Q: What surface does this minibinder cover?

A: It lies across a mostly helical face of an Hpt domain-containing protein from Helicobacter, a surface that mixes hydrophobic, acidic and basic side chains.

Q: Here is the target: MDDMREIMEDFLVEAFEMNEQLDQDLVELEHTPHDLDLLNRIFRVAHTIKGSSSFLNLDTLTHLTHNMEDVLNRARKNELQITPDVMDVVLRSVDMMKTLLVTIRNTGSDANAGLDISGIVKELQAIAQGNPEGAEASTPEATPPPRENTAQES

And here is the starting binder: DDELERMLEKAEEYLEMLLRELEEGPDDEEIRRWGITQIRMVRRMIDKFREALEEERRERRRRGRRR

Backbone model:
Amino acid sequence: MDDMREIMEDFLVEAFEMNEQLDQDLVELEHTPHDLDLLNRIFRVAHTIKGSSSFLNLDTLTHLTHNMEDVLNRARKNELQITPDVMDVVLRSVDMMKTLLVTIRNTGSDANAGLDISGIVKELQAIAQGNPEGAEASTPEATPPPRENTAQES
Amino acid sequence: DDELERMLEKAEEYLEMLLRELEEGPDDEEIRRWGITQIRMVRRMIDKFREALEEERRERRRRGRRR
Repeated sequence: MDDMREIMEDFLVEAFEMNEQLDQDLVELEHTPHDLDLLNRIFRVAHTIKGSSSFLNLDTLTHLTHNMEDVLNRARKNELQITPDVMDVVLRSVDMMKTLLVTIRNTGSDANAGLDISGIVKELQAIAQGNPEGAEASTPEATPPPRENTAQES
Repeated sequence: DDELERMLEKAEEYLEMLLRELEEGPDDEEIRRWGITQIRMVRRMIDKFREALEEERRERRRRGRRR
């Protein structure tokens, strides 16, 4: 009751700070996408947010951070490359997380956010499952990501 | 009974994991600081979950499940 509200407020203070830390670290990662120490730190912060949200039964936030964590985990294991496209999805995920945190603060729940995370979760899952556009790695030739680049990248 | 007990178990397991990560993790000052902060927060949450569970059990006894 009041105890759960106090716990939730403590969580939110930390979660907003960690979310800001993720955003700052991700911007730095854009300049050094192979920095393993930075990747490990970013992964740890995401892991911490996921753990805390999980035991508070914040299912939407947990689902989002879990999928972010999977991408980051594969990146730190050298199983996927942090490309500009991957970075864009992760950064948008951090923005979405901030919106969820605001909603939780205002309403006490992430279920009534009116916020649909399904699209970004699908993007994260595709990346984590080895299905980013480079998933097939099938076309490593010189062509930049095949003409599909601008365009027709569909 | 069920939800509070489940949350308490999750928190206790999470605390044990945080303690292991603090001892075995990388010697990065910021990561250690986050770990210590999280440990303190989780311990406070565990204490509050235990209080809530005890109050629920006390209320259940008052309602006379033994009627």

How are its mutants judged?

A: Every structure and outcome is computed, so each verdict reflects a prediction and not a measurement. Each mutant is built on the working design and compared with it, and its mutations carry forward only if it ranks higher.

Q: What does E3Y do?

A: Computed binding is about the same. In the binder's first helix, Glu3 only grazes target Asn57. Tyrosine rests against target Met4, but binder Val42 loses touch with target Phe55.

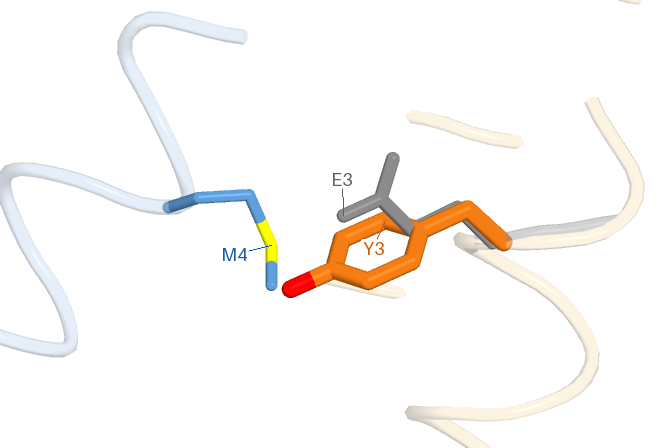
E3Y beside target Met4, with the old side chain gray, the new one orange and the target blue. In every panel, a dashed line is a polar contact in that particular model; the text goes by what most predictions agree on, which may be fewer bonds.

Q: And T37R?

A: Computed binding goes up, making this the working design. Thr37, in the binder's second helix, leans on target Glu14. Arginine forms salt bridges with target Glu14 and Glu17, so its length and positive charge probably suit this acidic patch.

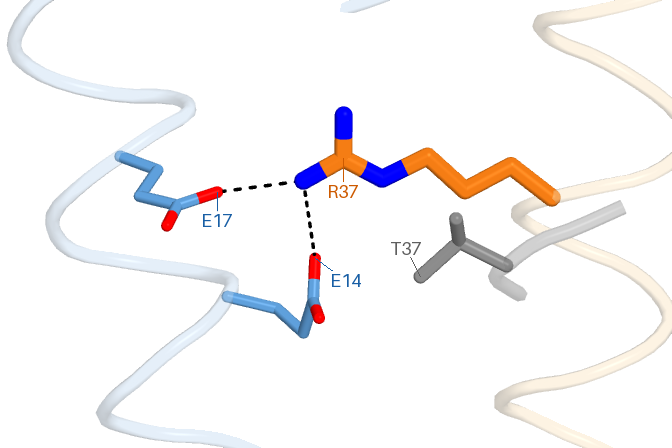
T37R with target Glu14 and Glu17.

Q: What about Q38A?

A: The rank holds steady. Alanine touches target Thr48 as glutamine does, suggesting that the amide adds little at this stage.

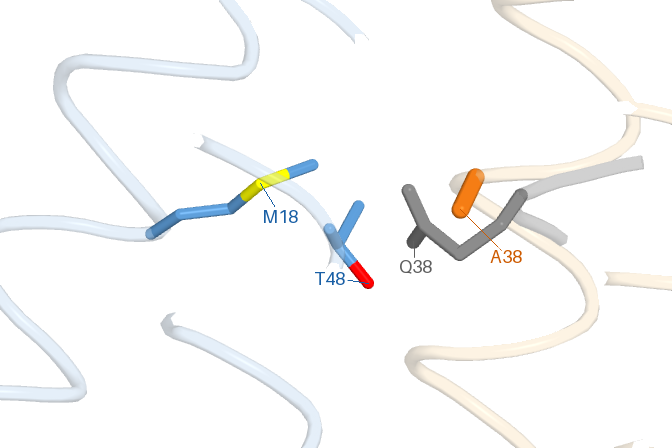
Q38A with target Met18 and Thr48.

Q: How does M41F/M45A/A52L fare?

A: It ranks far higher and becomes the working design. Along the second helix, Met41 lies against target Glu14, whereas phenylalanine nestles among target Ile7, Asp10, Phe11 and Phe55. Binder Met45 covers much of that same patch, while the smaller alanine meets Ile7 and Phe55. Position 52 trades target Asp3 for Met1. Alanine plausibly makes room for the ring, though this mutant alone cannot apportion the credit.

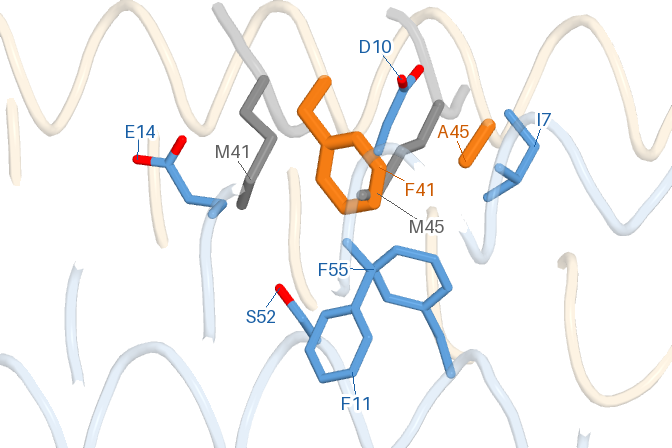
M41F and M45A with target Ile7, Asp10, Phe11 and Phe55.

Q: What happens with Y14N/E21L/Q38E?

A: Computed binding goes down. Binder Asn14 still meets target Gly51 and Phe55 but lacks tyrosine's hydrogen bond to the target's Thr48 backbone. Leu21 loses glutamate's hydrogen bond to target His47, and Glu38 puts a negative charge near target Glu14. Any of these could contribute.

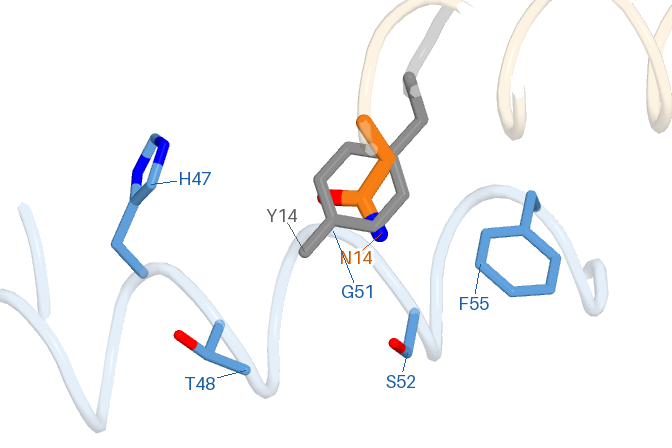
Y14N with target Thr48, Gly51 and Phe55.

Q: And R44K?

A: It ranks about level. Lysine keeps arginine's salt bridge to target Asp10 and also reaches target Glu6, so either positive side chain seems to serve.

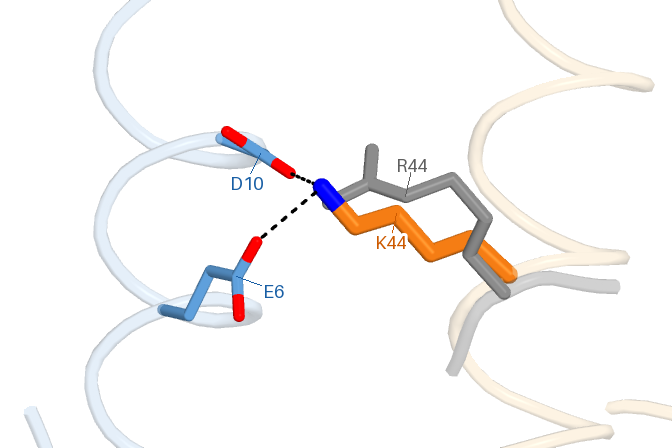
R44K with target Glu6 and Asp10.

Q: What about W34H/R44K/E51R?

A: This mutant ranks higher and is the new working design. Binder Trp34 lies against target Glu14 and Met18, while histidine sits against target Arg44 and Thr48, hydrogen bonding to the latter. Lys44 keeps the bridge to target Asp10. Binder Glu51 has no steady partner, but arginine there pairs with target Asp3. Since R44K alone changes little, the gain probably involves one or both of the other mutations.

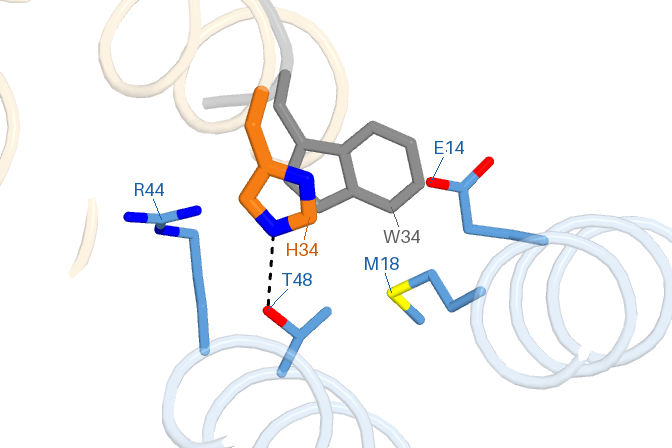
W34H with target Glu14, Met18, Arg44 and Thr48.

Q: What does K10L do?

A: Computed binding hardly moves. Leucine keeps this first-helix position against target Phe55, and lysine's hydrogen bond to target Asn57 appears dispensable.

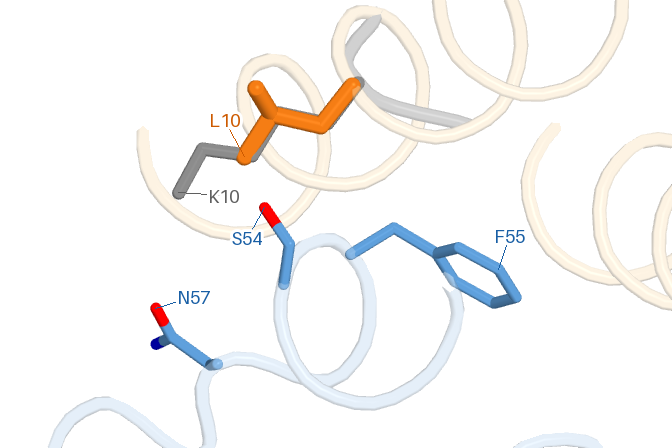
K10L with target Ser54, Phe55 and Asn57.

Q: And A45I?

A: It ranks lower. Isoleucine touches target Ile7 and Phe55 just as alanine does, but binder Phe41, a helical turn away, loses its contact with Phe55. The branched side chain may crowd the ring.

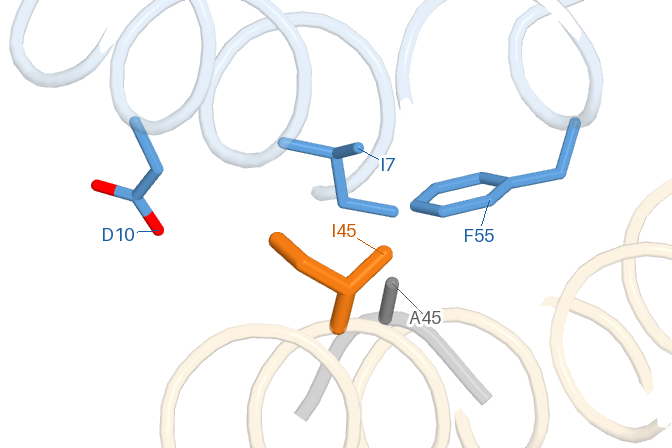
A45I with target Ile7, Asp10 and Phe55.

Q: How does F41N fare?

A: Computed binding goes down sharply. The ring's contacts with target Ile7, Asp10, Phe11 and Phe55 vanish, and asparagine merely brushes target Glu14. A small polar group apparently cannot fill this largely hydrophobic site.

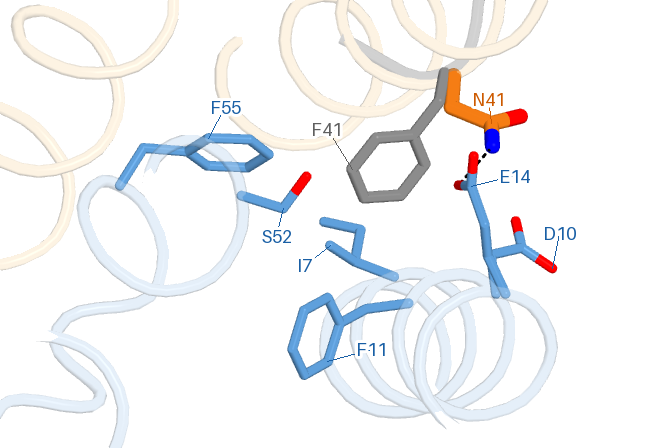
F41N with target Ile7, Phe11, Glu14 and Phe55.

Q: What about E3P/Y14I/K48S?

A: The mutant ranks far lower. Proline loses the hydrogen bond that binder Glu3 now makes to target Asn57. Ile14 stays against target Gly51 and Phe55, though without a ring. Ser48 keeps target Ile7 but gives up lysine's contact with target Asp3 and salt bridge to Glu6. Their separate effects cannot be told apart.

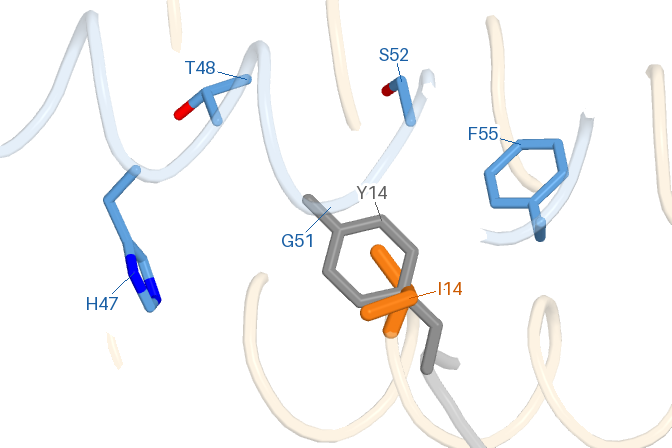
Y14I with target Thr48, Gly51 and Phe55.

Q: And A11F/M17F/A45Q?

A: Computed binding goes down a long way. In the working design, Ala11 touches target Phe55, Met17 touches target His47, and Ala45 meets target Ile7 and Phe55. The mutant cannot be placed reliably on the target, so crowding from the enlarged side chains is only a guess.

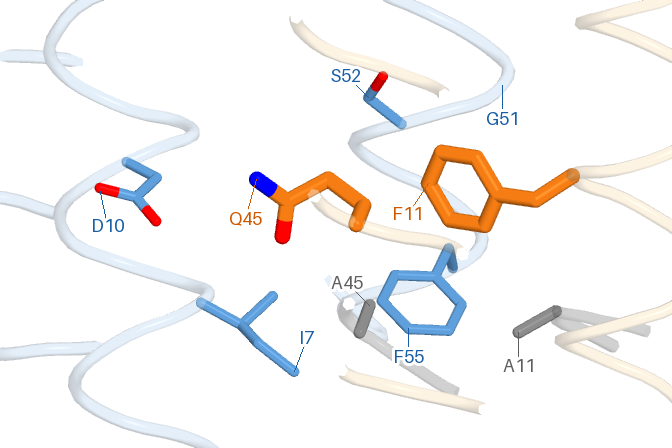
A45Q and A11F with target Ile7, Gly51 and Phe55.

Q: What does I31D do?

A: The rank is essentially unchanged. Isoleucine rests on target Arg44, and aspartate forms a salt bridge with it instead, apparently an even trade.

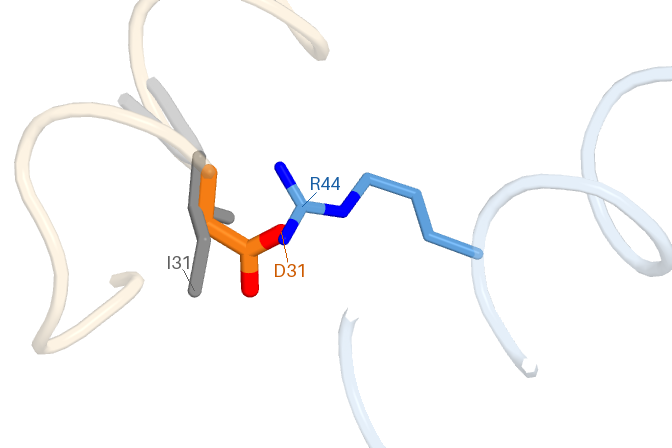
I31D with target Arg44.

Q: What happens with K10E/E21Q/F49R?

A: It ranks much lower, and the binder shifts on the target. Glu10 loses lysine's contacts with target Phe55 and Asn57, and Gln21 loses the hydrogen bond to target His47. Binder Phe49 covers target Met4, Ile7 and Phe55, but arginine retains only Phe55. A charge likely suits that hydrophobic patch poorly, although the other mutations may share the blame.

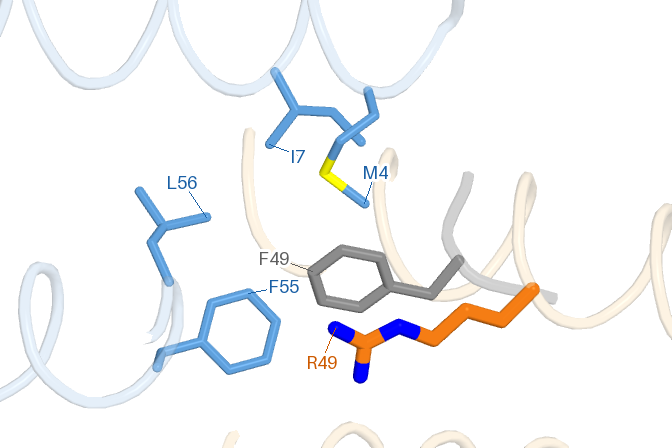
F49R with target Met4, Ile7, Phe55 and Leu56.

Q: And V42T/D47R/E55A?

A: Computed binding stays about where it is. Threonine only skims target Phe55, which valine contacts more fully. Binder positions 47 and 55 have no steady target partner before or after, which may explain their tolerance.

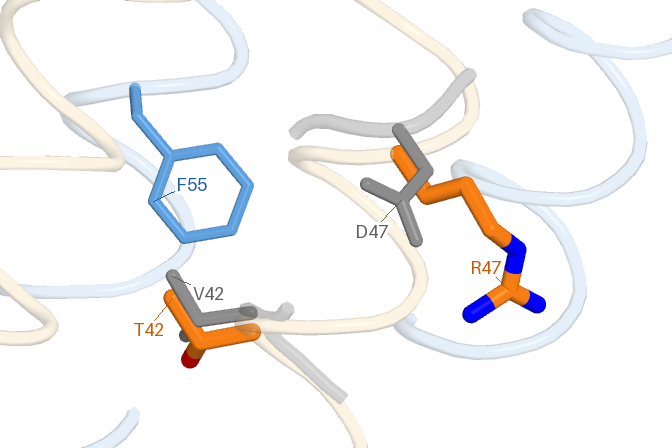
V42T and D47R with target Phe55.

Q: How does Y14T fare?

A: There is a large drop in computed binding. Threonine still meets target Gly51 and Phe55, even adding a hydrogen bond to the Gly51 backbone, while binder His34 loses its close fit against target Thr48. The contacts do not fully explain the drop. Perhaps tyrosine's broad ring better covers the surface left open by glycine's lack of a side chain.

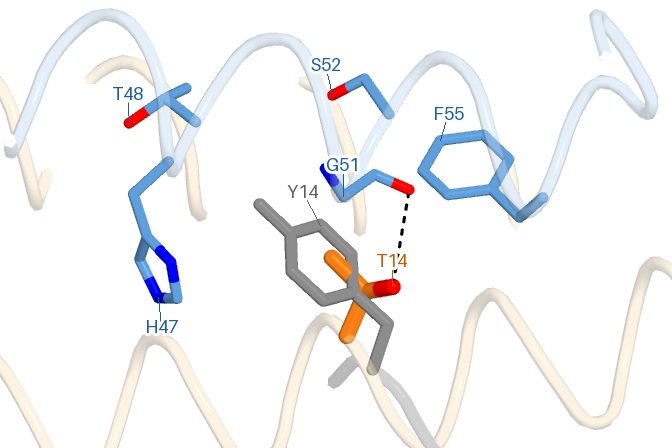
Y14T with target Thr48, Gly51 and Phe55.

Q: What about Y14R/A45P/R51A?

A: That mutant ranks far lower. Binder Arg14 and Pro45 keep their predecessors' target neighbors, but Ala51 loses the salt bridge to target Asp3, and binder Phe41 parts from target Phe55. Proline may also strain the second helix, but no single cause is isolated.

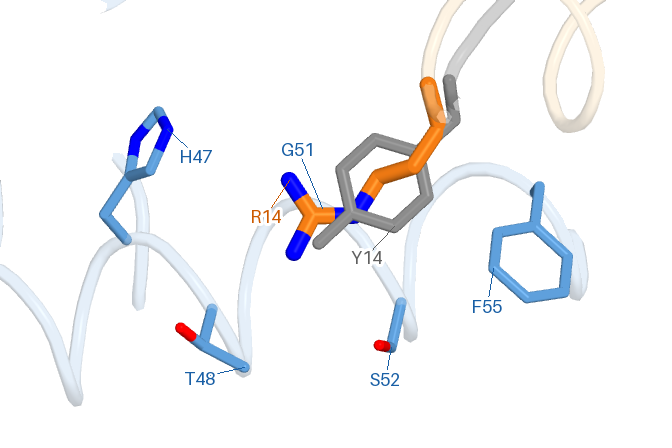
Y14R with target Thr48, Gly51 and Phe55.

Q: And A45M?

A: Computed binding goes down. Restoring the original methionine adds target Asp10 to alanine's contacts, yet binder Phe41 loses target Phe55, as it does with A45I. Both results suggest that bulk here gets in the ring's way.

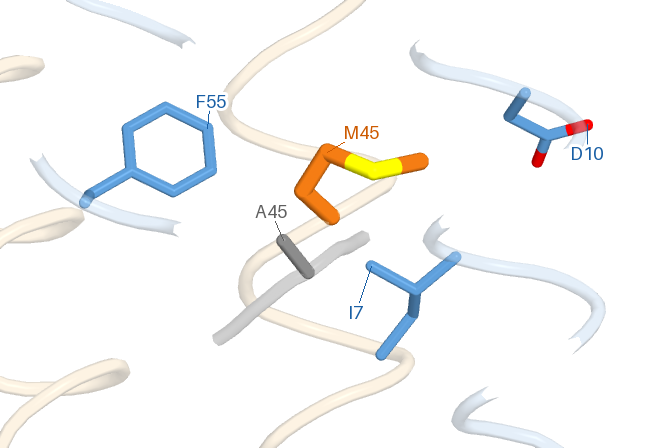
A45M with target Ile7, Asp10 and Phe55.

Q: What does R37Y/Q38K/L52I do?

A: It ranks much lower. Tyr37 replaces arginine's salt bridge to target Glu14 with a hydrogen bond. Lys38 stays on target Thr48 but loses the hydrogen bond that glutamine now makes to that same Glu14. Ile52, like leucine, touches target Met4 and Asp3. Poorer pairing with Glu14 is a plausible cause, though the mutations come together.

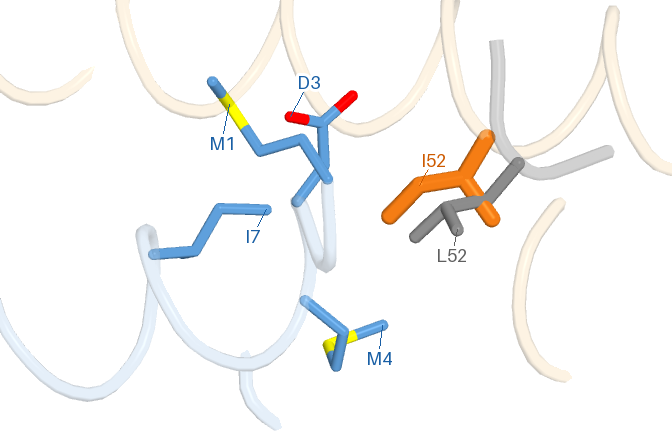
L52I with target Met1, Asp3, Met4 and Ile7.

Q: Which design is best overall?

A: The working design carrying W34H/T37R/M41F/R44K/M45A/E51R/A52L. It ranks far higher than the start, and its interface is predicted with confidence.

Its sequence is: DDELERMLEKAEEYLEMLLRELEEGPDDEEIRRHGIRQIRFVRKAIDKFRRLLEEERRERRRRGRRR

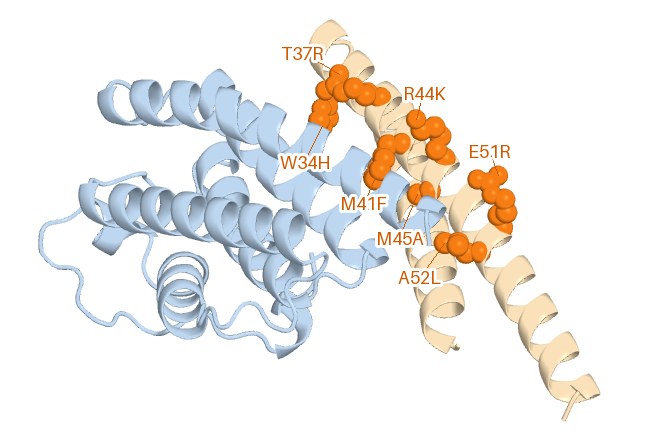
The final complex, with the target pale blue, the binder pale orange and the side chains that differ from the start as orange spheres.

Q: So what does this target want from a binder?

A: The predictions favor a hydrophobic center built around target Phe55. That means phenylalanine at binder position 41, reaching target Ile7 and Phe11 as well, a small alanine beside it at 45, and tyrosine at 14 over target Gly51. Single mutations support each of these choices. Binder Phe49 extends the cover to target Met4, though its evidence comes from a combined mutant.

Around that center, they favor positive side chains facing the target's acids, most clearly Arg37 by target Glu14. With less direct support, lysine or arginine at 44 pairs with target Asp10, Lys48 with target Glu6 and Arg51 with target Asp3, while His34 hydrogen bonds to target Thr48.

They disfavor replacing the rings at binder positions 14 and 41 with small polar side chains, adding bulk at 45, and possibly placing a charge at 49. An extra salt bridge or hydrogen bond does not by itself guarantee that computed binding goes up.